Designing a minibinder for a Providencia DUF6630 protein

The target is a DUF6630 domain-containing protein from Providencia.

Target sequence: MQGMKPETAELYNEIMPAITELAKLLNPNSQENIATDIASFEEELKELIDEDEEGFVDSVENEDLGFIMADLVVRSNMGNSFWIDWKDSESAIGFLKNALDIADIDIQLDFGVDNPQNSLRPDQIFVRANQQLQALSYYLLGLDSGNDAYHEILIPADIFEPFMSIMEQFNVMVDLNDEEVDYSEYE

Starting binder: MKDFDDEDKEIIYKLANKFLSYYKKTGDLKYIIARAPYYKRPYGYEQGRKIFKTALEIVKEKLQ

Co-folded model of the target and the binder:
């Protein structure tokens, strides 16, 4: 990126090696998918910088870099990731089924209720799905983009620690989908 | 607030300001509550929960 401020270039050069490692973690058997994930993320990052370089640099001081990283990872379709509107339970179920198909996981998820799209919030759907997926050595994790949406990624359990290390490097807030929120506790 | 050191107090006030912006965006406190699980890992389950609840109570007071 010719013409970047030094601060922008420093942050870019910290991010891109980490994203390269993330792409390798998410695509252990496909050099082609590794290259695609890196290129897609880099394109989205460059567009963000071109649009608002000062906002990008300021994200470190404002503690917003983690939100930006979560959004870029999922918008770039890295690994087996998706996003849905925070109230859209029907889409949550549909995108979950698609993620299972992509991962070649052949189970029928049991949400403990009839018509979960009508009676469960997306966060409850993800927690109940994650409980079943953990038995198959997968995690379904939420990445906080700061938006009115859920950003989720399905990963094999054996990459959990290095995945979380990368998330922590950029202060990405991660929902482990390990416990349903009791809204009465906060209301 | 007396149970928090100065560093935690600063975090709480920053979070309360972010939570106010989330309320402006959605009009719905449930959107804020849905974010509670994100704060377990950085601060530990008990401390993170206290920080989150305290920031949320500040928001509720400002909305009244």
């Amino acid at each position: 990126m010719q013409g970047m401020k030094p601060e922008t270039a420093e942050l870019y050069n910290e991010i891109m090696p980490a994203i390269t490692e993330l792409a390798k973690l998410l695509n252990p058997n496909s050099q082609e998918n590794i290259a695609t994930d890196i290129a897609s993320f880099e394109e989205e990052l460059k567009e963000l910088i071109d649009e608002d370089e000062e906002g990008f640099v300021d994200s470190v001081e404002n503690e917003d870099l983690g939100f930006i990283m979560a959004d870029l990872v999922v918008r770039s379709n890295m690994g087996n990731s998706f996003w849905i509107d925070w109230k859209d339970s029907e889409s949550a179920i549909g995108f979950l089924k698609n993620a299972l198909d992509i991962a070649d996981i052949d189970i029928q998820l049991d949400f403990g209720v009839d018509n979960p799209q009508n009676s469960l919030r997306p966060d409850q759907i993800f927690v109940r799905a994650n409980q079943q997926l953990q038995a198959l050595s997968y995690y379904l994790l939420g990445l906080d983009s700061g938006n009115d949406a859920y950003h989720e990624i399905l990963i094999p359990a054996d990459i959990f620690e290095p995945f979380m290390s990368i998330m922590e490097q950029f202060n990405v807030m991660v929902d482990l989908n390990d416990e349903e929120v009791d809204y009465s506790e906060y209301e | 607030m007396k149970d928090f050191d100065d560093e935690d107090k600063e975090i709480i006030y920053k979070l309360a300001n972010k939570f106010l912006s989330y309320y402006k965006k959605t009009g719905d406190l449930k959107y804020i509550i849905a974010r509670a699980p994100y704060y377990k890992r950085p601060y530990g389950y008990e401390q993170g929960r206290k920080i989150f609840k305290t920031a949320l109570e500040i928001v509720k007071e400002k909305l009244q």

All structures and binding outcomes here are computed predictions, with no measured affinities behind them.

1. What happens with R35Y and K53Y? Binder Arg35, in helix 2, forms a salt bridge with target Asp144 and contacts Gly146 and Asn147; binder Lys53, in helix 3, pairs with target Glu185 and rests on Tyr186. Result: Predicted binding is much weaker, with no reliable docking arrangement. Both changes remove a positive charge facing an acidic residue, so either could be responsible.

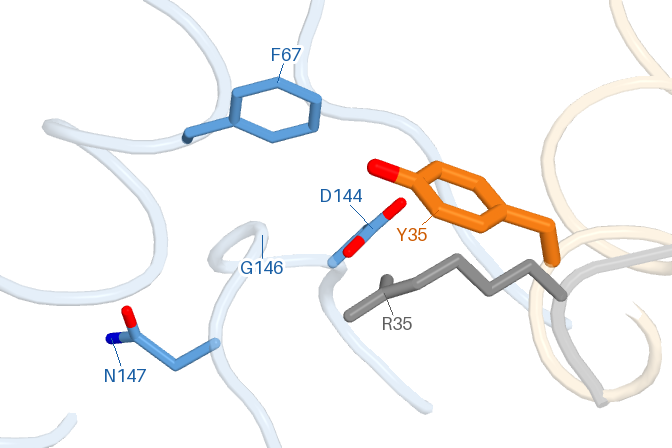
R35Y overlaid on the earlier pose near target Asp144, Gly146 and Asn147, with the old side chain gray, the new one orange and target residues blue. In every panel, a dashed line is a polar contact in that particular model; the text follows the consensus of the predictions, so the two can differ.

2. How does D28V fare? Binder Asp28, in the loop before helix 2, touches target Trp86 and pairs with Lys87. Result: The predicted loss is large, and the binder's placement becomes uncertain. Valine cannot form the salt bridge, and its branched side chain may also suit the turn poorly.

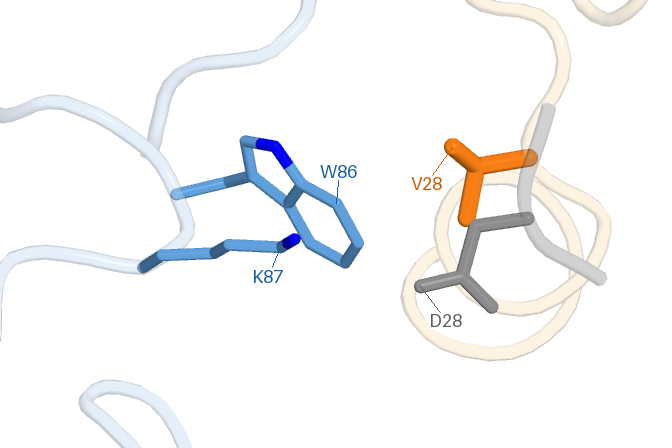
D28V beside target Trp86 and Lys87.

3. What do K30P and Y38F do together? In binder helix 2, Lys30 lies against target Tyr183, and Tyr38 against Leu143, Asp144 and Met173 through Asp175. Result: The modelled interface deteriorates sharply, leaving no trustworthy pose. Proline restricts the backbone and phenylalanine lacks a hydroxyl, but this mutant cannot separate their effects.

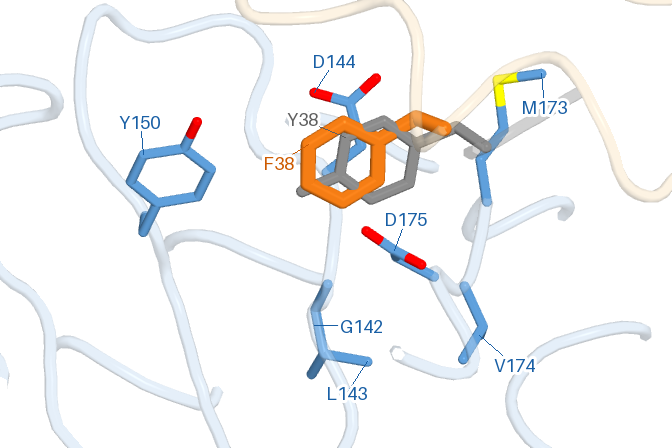
Y38F among target Leu143, Asp144, Met173, Val174 and Asp175.

4. What about Y31F with R49K? Binder Tyr31, in helix 2, touches target Trp86 and hydrogen-bonds to the backbone of Asn147 and Asp148; binder Arg49, in helix 3, pairs with target Glu185. Result: This mutant is expected to be a much stronger binder and becomes the current lead. Lys49 keeps the salt bridge, while Phe31 gives up the hydrogen bonds and nestles against target Trp86, Asp148 and Tyr150. Binder Asp28 switches from target Lys87 to Arg121. Aromatic packing may help, though the two changes share the credit here.

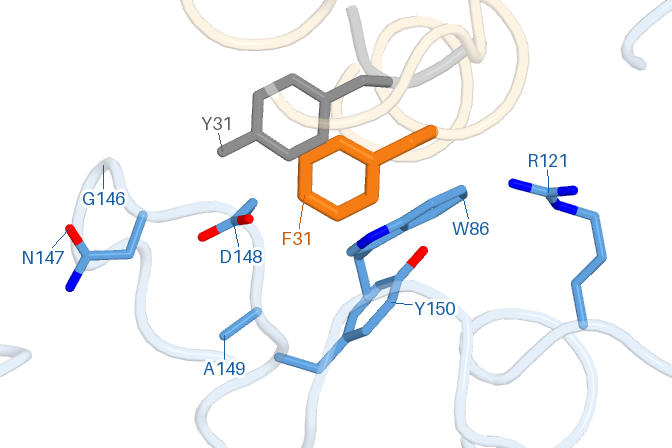
Y31F near target Trp86, Asn147, Asp148 and Tyr150.

5. How does R41L compare with the current lead? Binder Arg41, in helix 2, touches target Met164 and forms a salt bridge with Glu168. Result: Predicted binding is weaker. Leu41 meets target Leu176 instead, a hydrophobic contact that apparently does not make up for losing arginine's polar end.

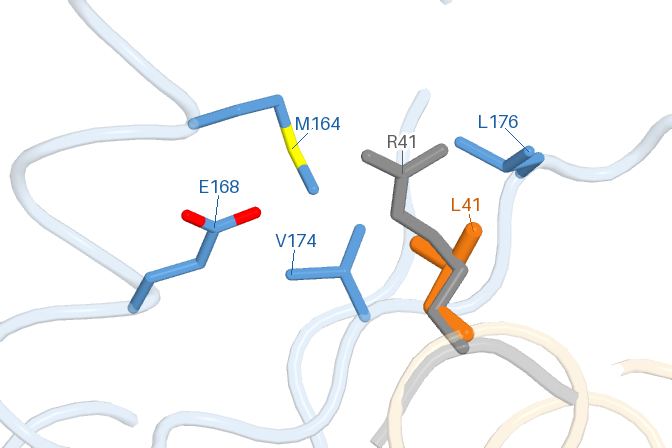
R41L near target Met164, Glu168 and Leu176.

6. What follows from A36M? Binder Ala36, in helix 2, sits against target Tyr186. Result: The change is predicted to destabilize the complex. Met36 touches the same tyrosine without finding another partner, while binder Lys18 loses its hold on target Gly146. The extra bulk may shift the binder.

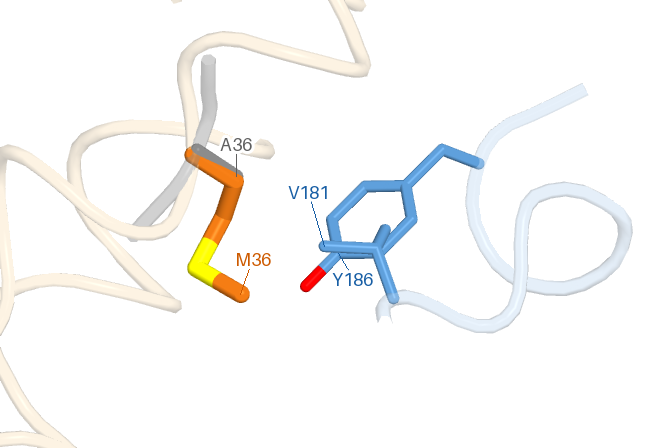
A36M beside target Val181 and Tyr186.

7. What if F31Y restores the hydroxyl while Lys49 stays? Binder Phe31 contacts target Trp86, Asp148 and Tyr150. Result: The modelled interface deteriorates. Tyr31 recovers its backbone hydrogen bonds to target Asn147 and Asp148 but loses Tyr150. This reversal isolates a benefit from Phe31, suggesting that nonpolar ring packing is worth more here than those bonds.

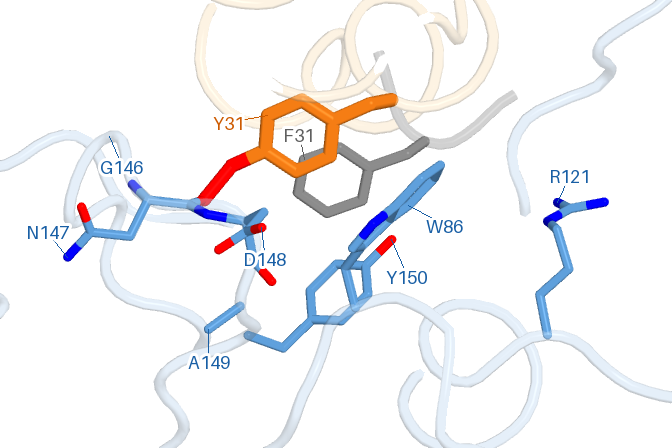
F31Y near target Trp86, Asn147, Asp148 and Tyr150.

8. What comes of I33T and R41G? In binder helix 2, Ile33 packs against target Tyr183 and Tyr186, while Arg41 reaches Met164 and Glu168. Result: A large predicted loss follows, with no dependable binding pose. Threonine offers the tyrosines less hydrophobic surface, and glycine removes a side chain and may loosen the helix; either could matter.

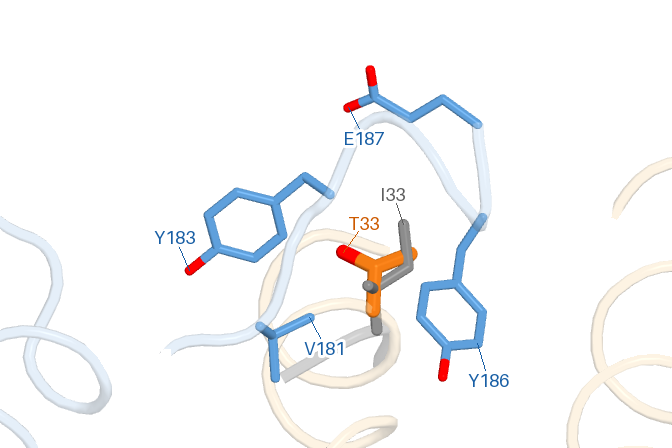
I33T overlaid on the earlier pose near target Tyr183 and Tyr186.

9. How does T26V turn out? Binder Thr26, in helix 1, touches target Trp86. Result: The mutant is expected to be a weaker binder. Val26 keeps that contact, but binder Lys18 and Lys25 lose target Gly146 and Asp148, respectively. The side chains are similar in shape, so threonine's hydroxyl may help position this end of the helix.

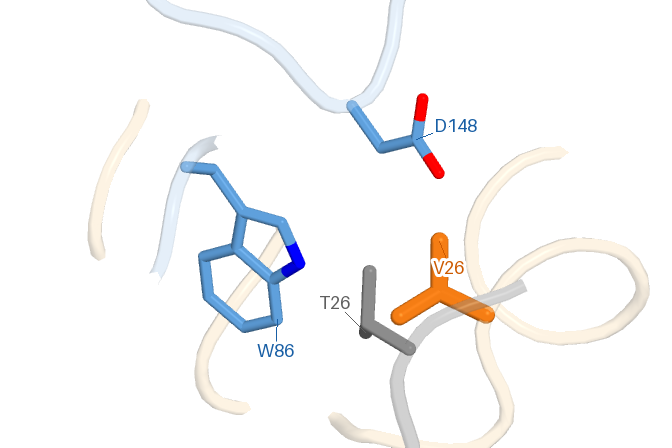
T26V beside target Trp86 and Asp148.

10. What is the effect of K14L with K60Q? Binder Lys14, in helix 1, only grazes target Glu61, Asn62 and Glu63; binder Lys60, in helix 3, hydrogen-bonds to the backbone of target Tyr186. Result: Predicted binding weakens. Leu14 settles against target Glu63, while Gln60 loses the hydrogen bond. That loss, or removing two positive charges beside an acidic target, could be the cause.

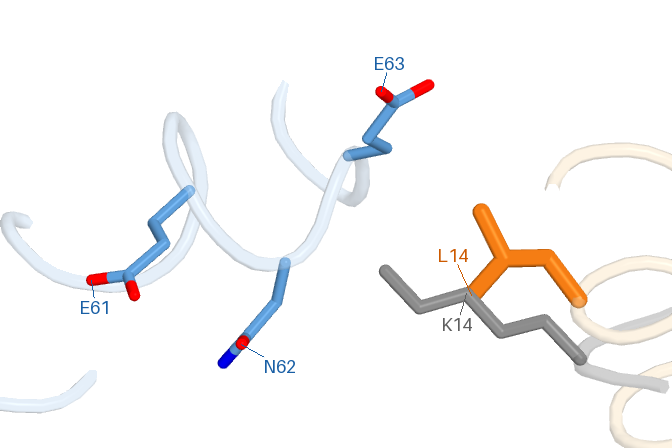
K14L near target Glu61, Asn62 and Glu63.

11. How do Y22W and Y43P perform? Binder Tyr22, in helix 1, lies on target Gly146 and Asn147; binder Tyr43, in helix 2, brushes target Met173. Result: The pair is predicted to destabilize the complex greatly. Trp22 reaches target Phe67 and hydrogen-bonds to the Gly146 backbone, while Pro43 makes no lasting contact. Proline may distort the helix, or tryptophan may crowd the interface despite its new contacts.

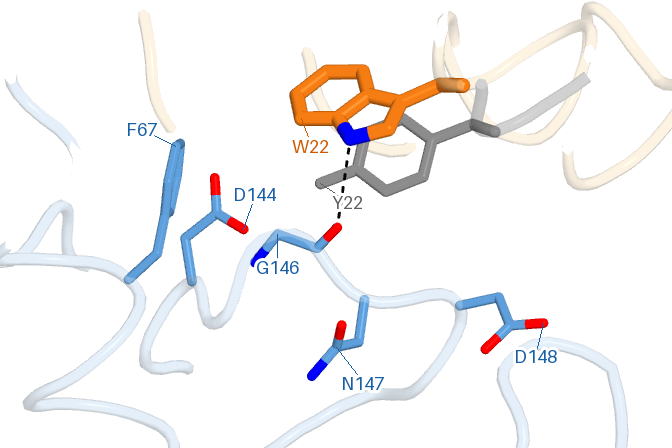
Y22W near target Phe67, Gly146 and Asn147.

12. What does P42Y do? Binder Pro42, in helix 2, rests on target Met173. Result: The modelled interface improves, making this mutant the current lead. Tyr42 has no consistent target contact, so its own interactions do not explain the gain. Elsewhere, binder Lys25 bonds to the backbone of target Gly146, and binder Lys30 pairs with target Glu187. Removing proline may let the helix settle differently.

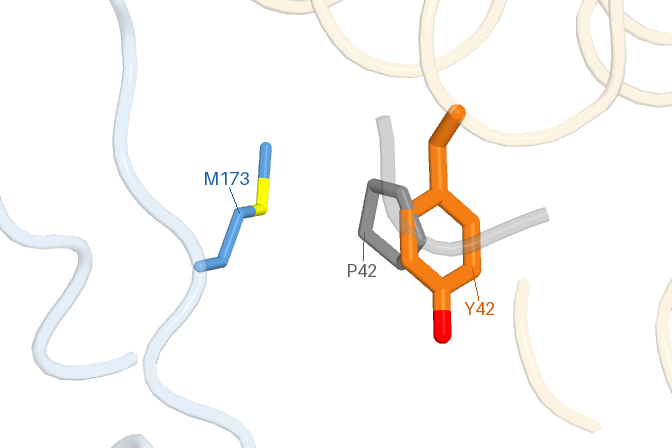
P42Y beside target Met173.

13. Does R35K make a difference? Binder Arg35, in helix 2, forms a salt bridge with target Asp144. Result: Predicted binding is essentially unchanged, and the current lead keeps arginine. Lys35 makes the same bridge, suggesting that either positive side chain can serve.

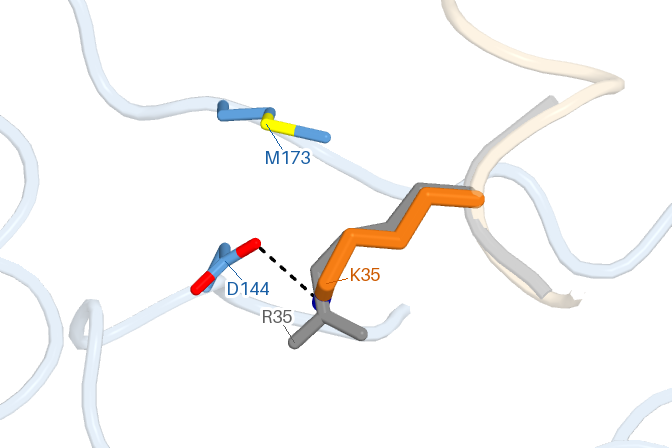
R35K near target Asp144 and Met173.

14. What happens when T26M joins D28Y? Binder Thr26, in helix 1, touches target Trp86 and Asp148; binder Asp28, in the following loop, touches target Trp86 and pairs with Arg121. Result: The mutant is expected to be a far weaker binder. Met26 keeps only Asp148, and Tyr28 only Trp86. Losing the salt bridge may hurt, as with D28V, but added bulk at either position could also contribute.

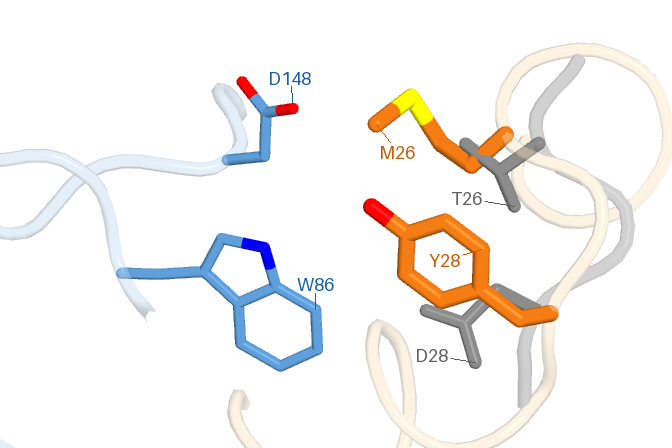
T26M and D28Y near target Trp86 and Asp148, with the previous binder overlaid on the new pose.

15. What about K18L and T26Y, both in helix 1? Binder Lys18 leans on target Phe67, and binder Thr26 on target Trp86 and Asp148. Result: The modelled interface deteriorates markedly. Leu18 has no stable partner, and Tyr26 trades target Trp86 for Asn147. Leucine may be too short, or tyrosine too large.

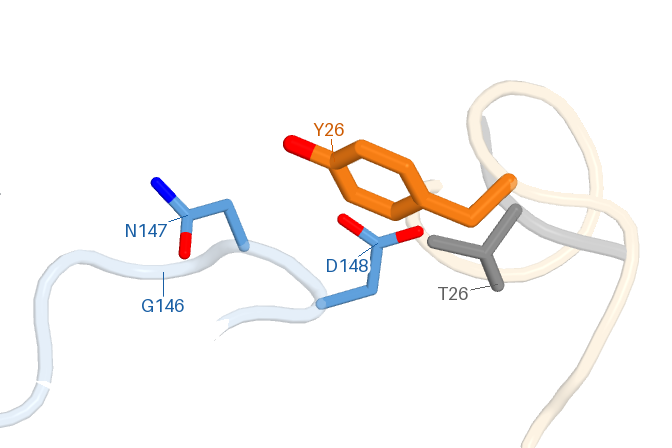
T26Y near target Gly146, Asn147 and Asp148, with the previous binder overlaid on the new pose.

16. How does K18R combine with Y38F? Binder Lys18, in helix 1, touches target Phe67; binder Tyr38, in helix 2, now contacts target Met173 and Val174. Result: Predicted binding is stronger, and this mutant becomes the current lead. Arg18 keeps Phe67 and adds a salt bridge to target Asp64. Phe38 extends its contacts to target Gly142, Leu143, Asp144 and Asp175, perhaps fitting more snugly without the hydroxyl. Neither change is isolated, but the outcome points to K30P as the likelier problem in mutant 3.

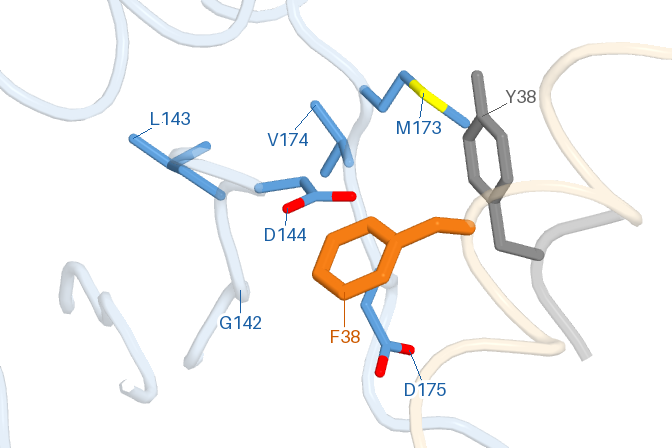
Y38F among target Gly142, Leu143, Asp144, Met173, Val174 and Asp175.

17. What do R41Q and Q47N bring? Binder Arg41, in helix 2, now lies against target Leu176; binder Gln47, in helix 3, has no regular target partner. Result: The modelled interface is about as good as before, so the current lead stands. Gln41 keeps the Leu176 contact, and Asn47 also lacks a partner. With the Glu168 bridge already absent, a long, neutral polar side chain seems sufficient at position 41.

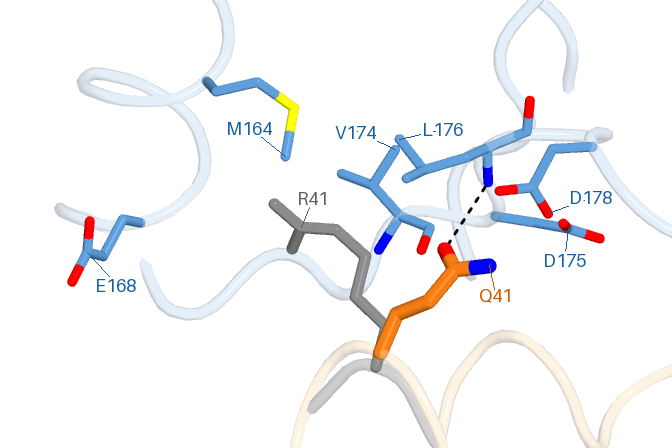
R41Q near target Glu168, Asp175 and Leu176.

The best design overall is mutant 16, carrying K18R, Y31F, Y38F, P42Y and R49K. It has a confidently modelled interface and is predicted to bind much more strongly than the starting design.

Final binder: MKDFDDEDKEIIYKLANRFLSYYKKTGDLKFIIARAPFYKRYYGYEQGKKIFKTALEIVKEKLQ

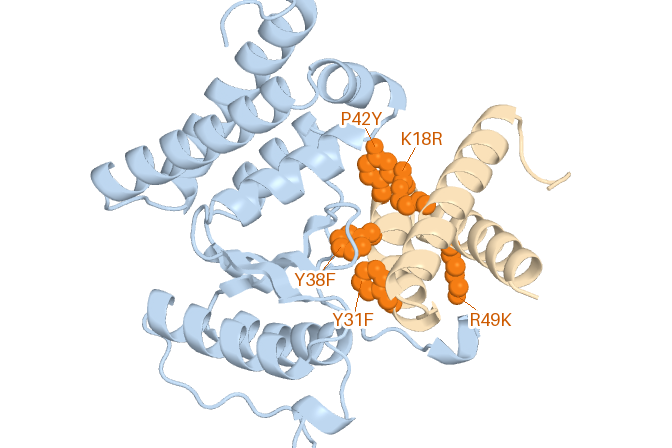
The final complex, with the target pale blue, the binder pale orange and side chains that differ from the start as orange spheres.

What does this target want from a binder? The predictions favor nonpolar anchors on helix 2: Phe31 against target Trp86 and Tyr150, Phe38 against target Leu143, Met173 and Val174, and Ile33 against target Tyr183 and Tyr186. Binder Phe52 and Leu56 also cover target Tyr186, and binder Tyr42 touches target Met173 in the final model. Of the anchors, only Phe31 is supported by a single-change comparison.

Around them, the predictions favor complementary charges: binder Arg18 for target Asp64, arginine or lysine at 35 for target Asp144, binder Lys49 and Lys53 for target Glu185, and binder Asp28 for target Arg121. They also favor threonine at binder position 26, alanine at 36 and a long polar side chain at 41. They disfavor replacing charged contacts with hydrophobic residues, restoring the hydroxyl at 31 and, more tentatively, introducing proline into helix 2.